# Antibody Fv design against a Variovorax DUF3297 protein

The target is a DUF3297 family protein from Variovorax sp., and the sequence used here may cover just one domain of it. The binder is an antibody Fv with a heavy and a light variable domain.

Target sequence: MTDAIERPPLPDHLSIDARSPHHVAAVFEHDIGIRFNGKDRTDVEEYCISEGWIKVPAGRALDRKGKPLLIKLKGRVEVFYR

Starting binder: VH: QVQLVESGPEMRKPGESLKISCKTSGYTFTDSWIAWVRQLPGKGLQWMGIILPGNGDTRYHPSVQGHVTMSTDSSLTTAYLQWSSLKASDTGIYYCARENFNPGEGPRLDSWGQGTLVTVSS VL: DIQLTQSPDSLAVSLGERATINCKSSQSLNWPNSLMNDLAWYQHKSGQPPKLLFFWISNRASGVSDRFSGSGSGTDFTLTIDNLQAEDVALYYCQHSGFTSINFGQGTKLEIK

The site is made largely of loops, including a polar stretch from K39 to D43 and a segment from A58 to L62 that carries R60. Around them lie the hydrophobic residues I16, F28, I32, I34, P68, I71 and L73, and the acidic D31 and E45.

Binder residues carry the prefix H: (heavy) or L: (light), and target residues have none. Numbering runs sequentially along each chain and follows no antibody scheme. Each step is made on the reference, meaning the best design so far, and compared with it. All structures and binding effects here are computed, and none comes from an experiment.

## Step 1: L:S97W

L:S97, in CDR-L3, hydrogen-bonds to the target's R60. Swapping it for tryptophan reduces predicted binding, so the starting design remains the reference.

The indole only grazes R60, although L:M36 picks up a contact with G59. In these surroundings, the larger side chain seems to give up a hydrogen bond for little packing in return.

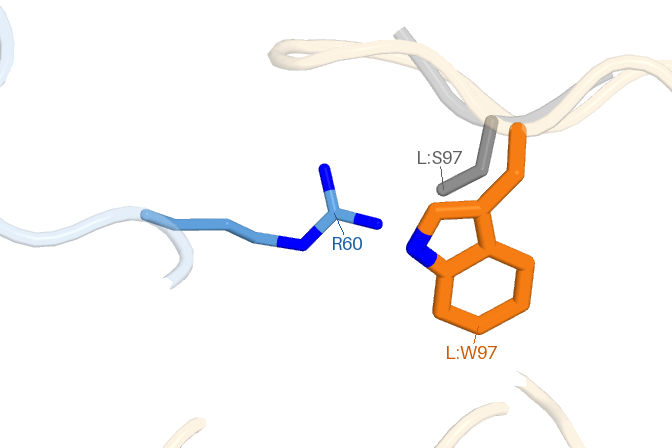
L:S97W beside R60, with the old side chain in gray, the new one in orange and target residues in blue. Throughout, dashed lines are the polar contacts of just the one model drawn; the text counts only contacts that most of the models share.

## Step 2: H:E99D and L:G98Y

H:E99, in CDR-H3, forms a salt bridge with R60, and L:G98, in CDR-L3, hydrogen-bonds to the same arginine through its backbone. With aspartate and tyrosine in their places, the design ranks far lower, and both swaps are dropped.

The variant has no reliable predicted binding position. Aspartate keeps the charge but has a shorter reach, while tyrosine adds bulk where there was no side chain. Either could disturb the hold on R60, and this step cannot separate them.

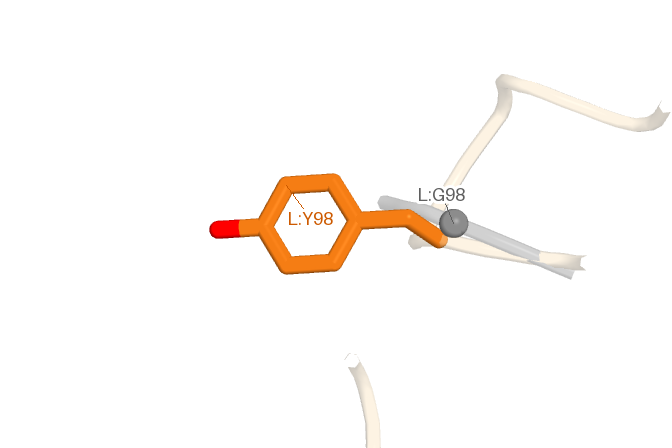
L:G98Y, with the variant laid onto the earlier design's pose and no target residue near enough to draw.

## Step 3: L:L35K

L:L35, in CDR-L1, rests against E45 and P68. The lysine variant is a poorer predicted binder and is set aside.

Lysine touches I16 and E45, but it forms no salt bridge with the glutamate and loses P68. CDR-H3 contacts change too: H:P103 lets go of L73, its backbone hydrogen bond to R41 passes to H:G104, and H:E99 gains packing against R60. The lost nonpolar contacts may be the cost, with no charge pair to offset them.

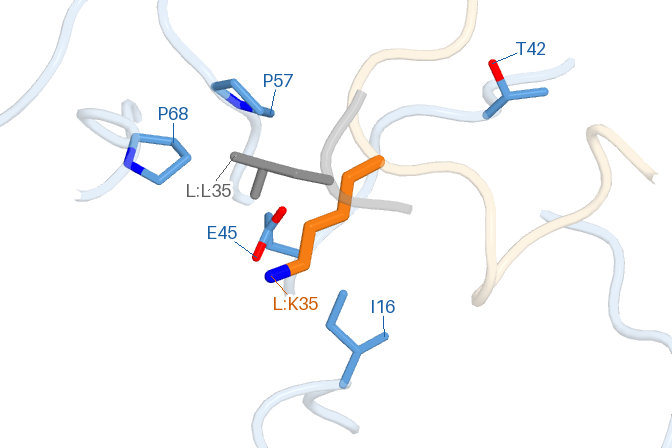
L:L35K among I16, T42, E45, P57 and P68.

## Step 4: L:S34W

L:S34, also in CDR-L1, makes only glancing contact with E45. With tryptophan here the design ranks worse, and the reference stands.

The complex is too uncertain for new contacts to be read. Since the serine hardly engages the target, the effect may come through the shape of the loop.

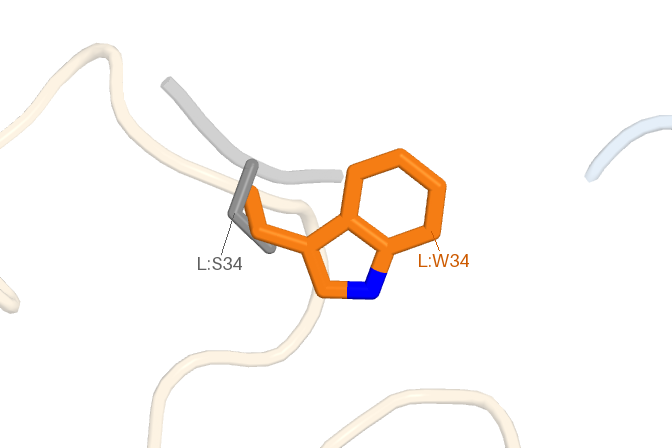
L:S34W, with no target residue close enough to be shown.

## Step 5: L:P32Y

L:P32, in CDR-L1, lies against the hydrophobic pair I16 and F28. Its tyrosine replacement underperforms in silico and is not kept.

Tyrosine retains both contacts and adds a hydrogen bond to the backbone of H30. Next door, however, L:W31 gains a contact with T42 and loses its hydrogen bond to the V44 backbone. Proline restricts the backbone, so it may be positioning the loop in a way that the new bond cannot replace.

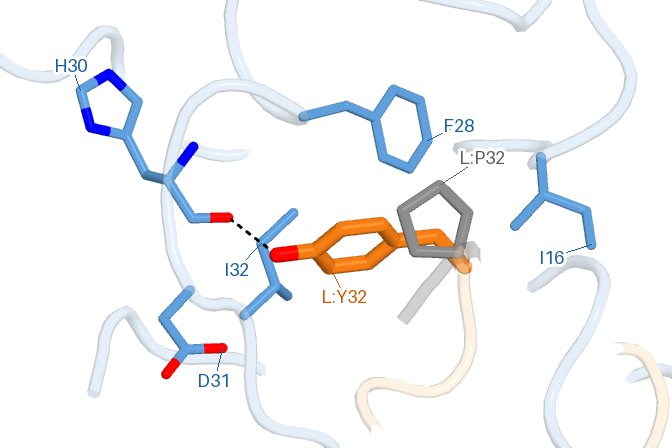
L:P32Y with I16, F28, H30, D31 and I32.

## Step 6: L:G98Y

The tyrosine swap at L:G98, whose backbone bonds to R60, now comes alone. Predicted binding is greatly reduced, and the glycine stays.

Again no dependable complex emerges. This swap is therefore enough to cause a loss like that in step 2, which leaves the effect of H:E99D unknown. The loop probably needs glycine's small size or backbone freedom to reach R60.

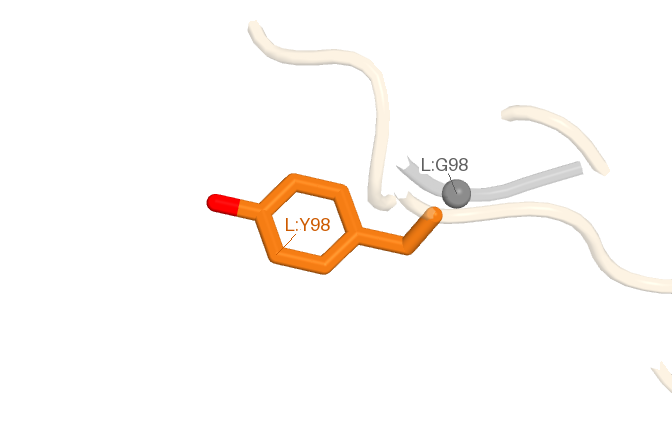
L:G98Y alone, overlaid on the earlier design's pose, with no target residue within drawing range.

## Step 7: H:E99W

Tryptophan replaces H:E99, the salt-bridge partner of R60. The variant ranks far below the reference and is discarded.

Its placement on the target is unresolved. The swap removes a negative charge and puts a bulky ring in a spot already surrounded by binder residues. The charge may matter all the more because the binder's own H:R59 sits close to R60.

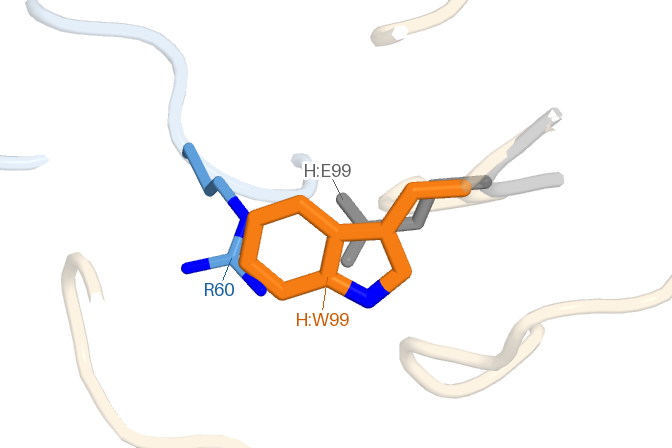
H:E99W near R60, with the variant superimposed on the earlier design's pose.

## Step 8: L:I57R

L:I57, in CDR-L2, brushes T42. Arginine leaves predicted binding essentially unchanged, so the reference keeps isoleucine.

The new side chain comes near R82, another positive charge. That this carries no clear penalty suggests a peripheral position where a flexible side chain can stay in water.

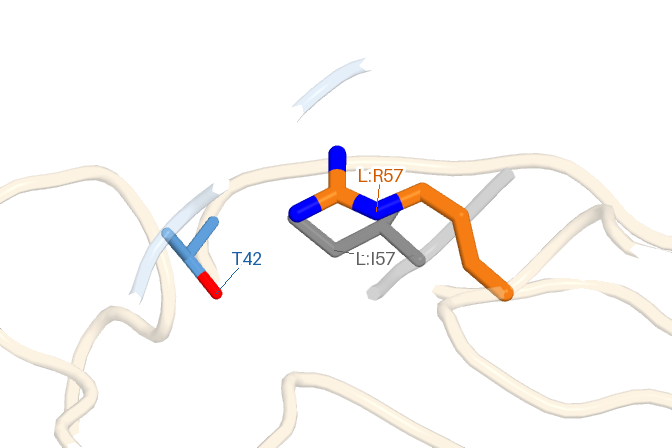
L:I57R next to T42.

## Step 9: L:F99P

L:F99, in CDR-L3, hydrogen-bonds to R60 through its backbone and sits against R60, L62 and P68. The proline variant is a much poorer predicted binder and goes no further.

No trustworthy binding mode is found. Proline lacks both the aromatic ring and a backbone NH, and it constrains the loop, so it could undo the packing and the hydrogen bond together.

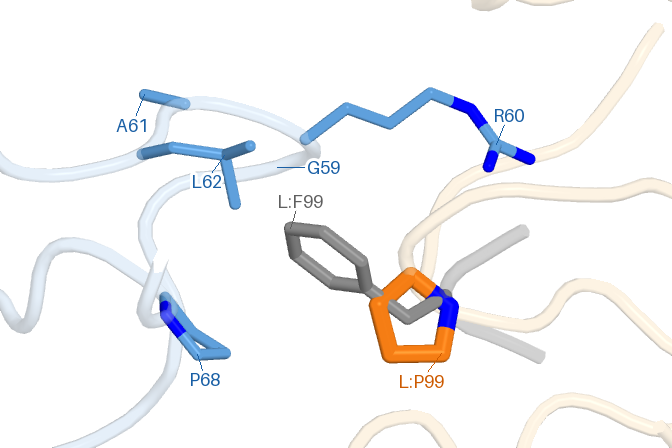
L:F99P with G59, R60, A61, L62 and P68.

## Step 10: L:F99W

The same phenylalanine, wedged among R60, L62 and P68, becomes tryptophan. This design ranks lower, and L:F99 is retained.

The drop is smaller than with proline, but the modelled complex is again uncertain. Being aromatic is apparently not enough. Taken together, the two swaps suggest a space that fits phenylalanine closely.

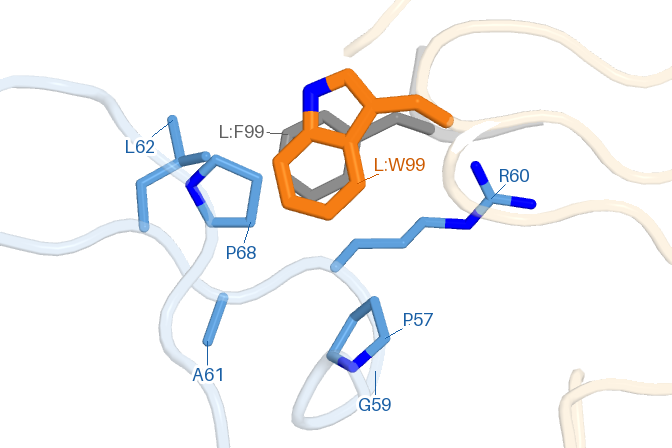
L:F99W with P57, G59, R60, A61, L62 and P68.

## Step 11: H:G104E and L:M36Q

H:G104, in CDR-H3, only skims R41, while L:M36, in CDR-L1, leans on R60. With glutamate and glutamine respectively, predicted binding is improved, and this design becomes the reference.

H:E104 makes a backbone hydrogen bond to K39. L:Q36 no longer rests on R60 and lightly touches D43, E45 and P57. An acid may suit the neighborhood of K39 and R41, though no salt bridge appears, and glutamine may suit the polar surface around D43 and E45. Neither swap is tested alone, so the gain belongs to the pair.

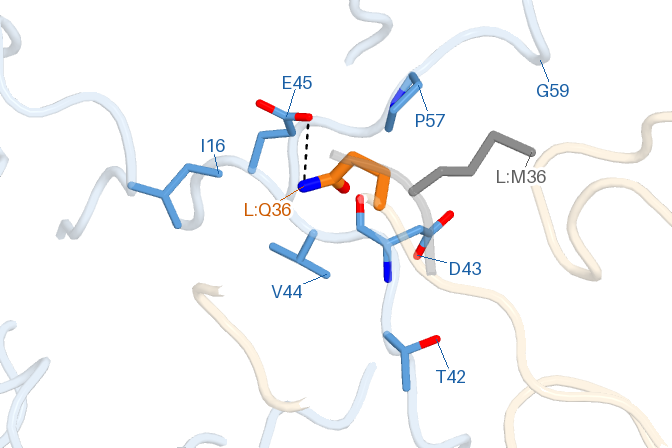
L:M36Q among I16, T42, D43, V44, E45, P57 and G59.

## Step 12: L:S97W

The swap from step 1 is repeated on the new reference, where L:S97 still hydrogen-bonds to R60. This time it ranks higher and is carried forward.

Tryptophan now lies against both G59 and R60. Methionine at L:36 touched G59 in step 1, so its replacement may have freed room for the indole, although H:G104E is also new. The same swap can thus have opposite effects in different surroundings.

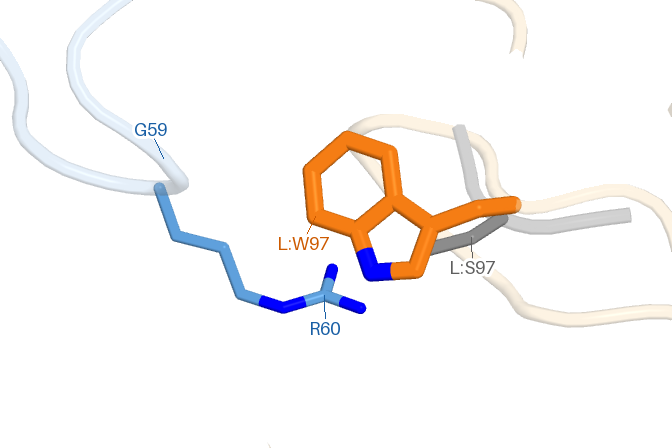
L:S97W beside G59 and R60.

## Step 13: L:N30K and L:W97S

L:N30, in CDR-L1, touches and hydrogen-bonds to D31, and L:W97 covers G59 and R60. Changing the first to lysine and the second back to serine gives a design that ranks worse. Neither swap is adopted.

Lysine stays in contact with D31 but makes neither a hydrogen bond nor a salt bridge. Serine regains its bond to R60 without the tryptophan's packing, and H:F101 loses contact with I71. Undoing step 12 could account for the decline, so the lysine's own effect is unclear.

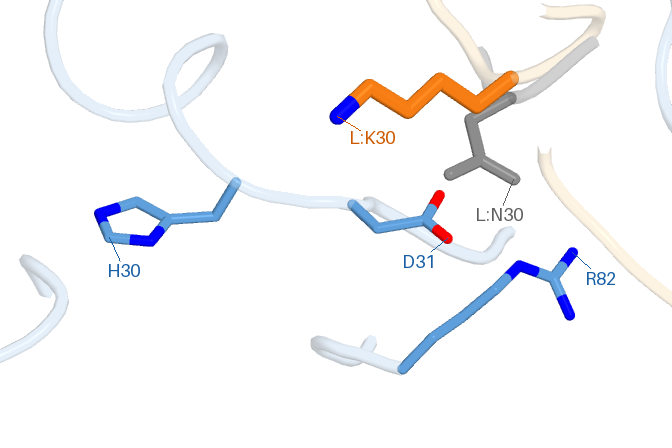
L:N30K with H30, D31 and R82.

## Step 14: H:E105G and L:S101G

H:E105, in CDR-H3, has a faint contact with K39, and L:S101, in CDR-L3, has an equally faint one with R60. Turning both into glycine sharply reduces predicted binding, and the reference is kept.

H:G105 has no consistent partner on the target, L:G101 still just reaches R60, and L:I57 loses contact with T42. These small changes do not explain so large a loss. Looser loops or the removal of an acid near K39 may contribute.

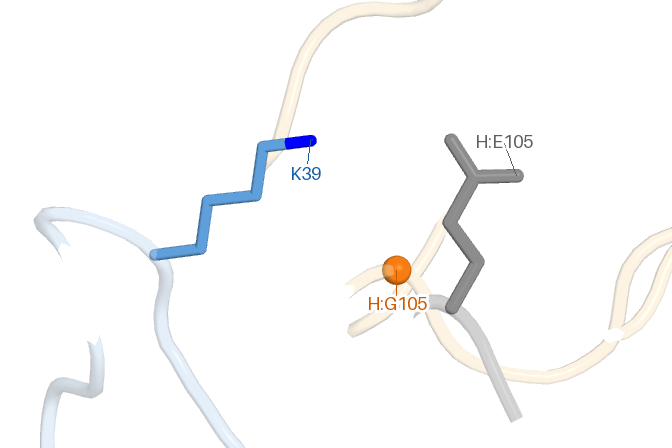
H:E105G near K39.

## Step 15: L:W31M

L:W31, in CDR-L1, spreads across L14, I16, F28, I32, I34, V44, E45 and Y47, and hydrogen-bonds to the V44 backbone. The methionine variant outperforms it in silico and takes over as the reference.

Methionine keeps only the hydrophobic cluster of I16, F28, I32 and I34. The hydrogen bond goes, as does the packing of L:N30 against D31. The lost contacts do not explain the gain, but a slimmer, flexible side chain may settle into the cluster with less strain than a rigid indole.

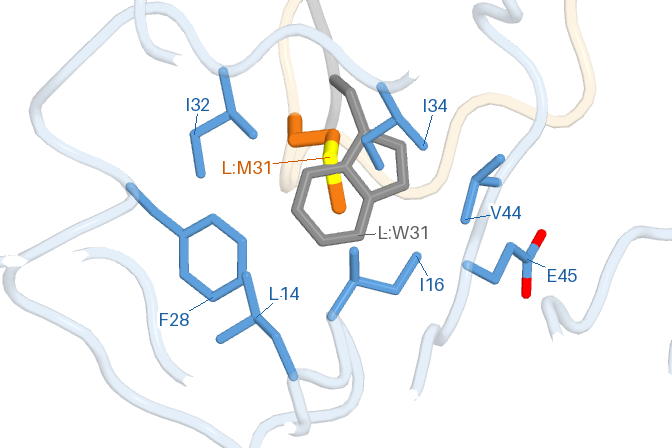
L:W31M among L14, I16, F28, I32, I34, V44 and E45.

## Step 16: H:I50W and H:P103Y

H:I50, in CDR-H2, sits at the edge of R60's reach. H:P103, in CDR-H3, rests on I71 and L73 and makes a backbone hydrogen bond to R41. With tryptophan and tyrosine respectively, the design ranks far worse, and both are dropped.

Locally the contacts look richer. H:W50 presses on R60, H:Y103 keeps the proline's contacts and adds A58, L:Q36 bonds to the G59 backbone, and H:R59 is no longer close to R60. However, H:F101 loses I71 and L:W97 loses G59. The added bulk may displace well-seated neighbors, but neither swap can be singled out.

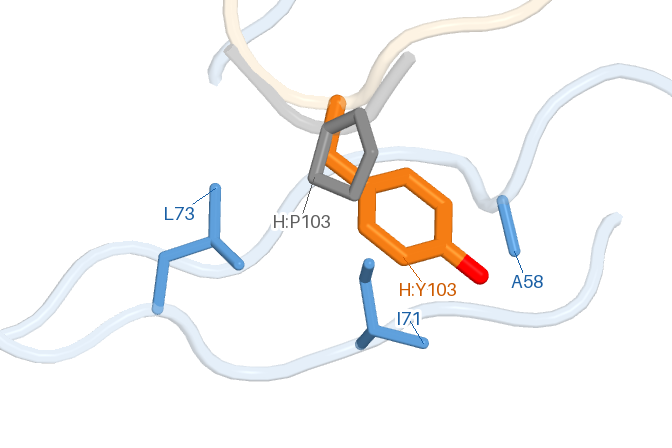
H:P103Y with A58, I71 and L73.

## Step 17: L:S34E

In the current reference, L:S34 lightly touches I16. Glutamate makes the design a poorer predicted binder, so serine remains.

The glutamate finds no lasting contact with the target. As tryptophan also ranked worse here, the likelier explanation is that a small residue suits this part of CDR-L1, though the contacts give no direct evidence.

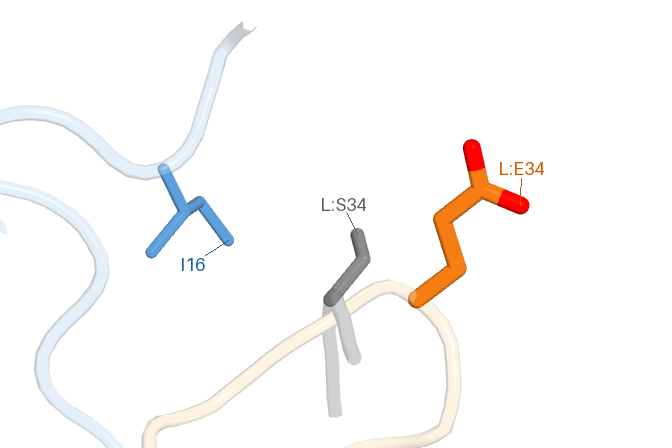
L:S34E near I16.

## Final design

The best design is the one from step 15, which carries H:G104E, L:W31M, L:M36Q and L:S97W. It ranks far higher than the start, and its interface is predicted with confidence.

Final binder: VH: QVQLVESGPEMRKPGESLKISCKTSGYTFTDSWIAWVRQLPGKGLQWMGIILPGNGDTRYHPSVQGHVTMSTDSSLTTAYLQWSSLKASDTGIYYCARENFNPEEGPRLDSWGQGTLVTVSS VL: DIQLTQSPDSLAVSLGERATINCKSSQSLNMPNSLQNDLAWYQHKSGQPPKLLFFWISNRASGVSDRFSGSGSGTDFTLTIDNLQAEDVALYYCQHWGFTSINFGQGTKLEIK

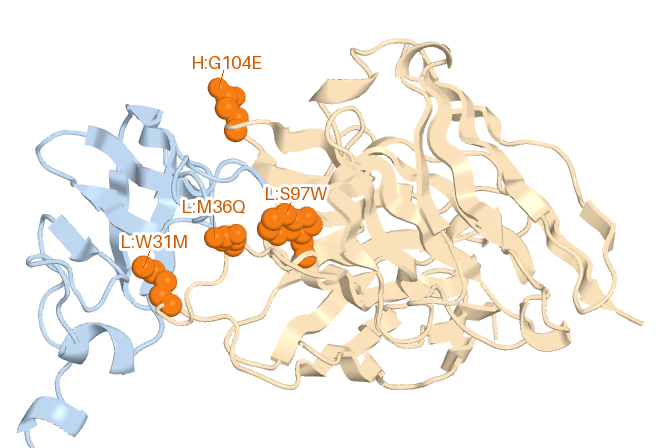
The whole final complex, with the target in pale blue, the binder in pale orange and the side chains that differ from the start as orange spheres.

## What this target wants from a binder

The predictions favor a binder built around R60. H:E99 supplies an acid, L:G98 and L:F99 offer backbone hydrogen bonds, and H:W33, L:W97 and L:F99 provide aromatic packing. Glycine is preferred at L:98, as is phenylalanine at L:99, where it also covers L62 and P68. Tryptophan at L:97 is favored only with H:E104 and L:Q36 in place.

The hydrophobic patches appear to reward fit over size. L:M31 and L:P32 suit the cluster around I16 and F28, while H:F101 and H:P103 cover I71, with the proline also reaching L73. The K39 to D43 loop is held by hydrogen bonds involving backbone atoms, from H:P103, H:E104, L:N37 and L:N59, and by packing from L:W56.

The predictions argue against tryptophan at H:99, tyrosine at L:32 or L:98, proline or tryptophan at L:99, and larger residues at L:34. They also disfavor glycines at H:105 and L:101 together, and large aromatics at H:50 and H:103 together. Lysine placed beside a target acid yields no salt bridge in either case tried, and added contacts alone are a poor guide to predicted binding.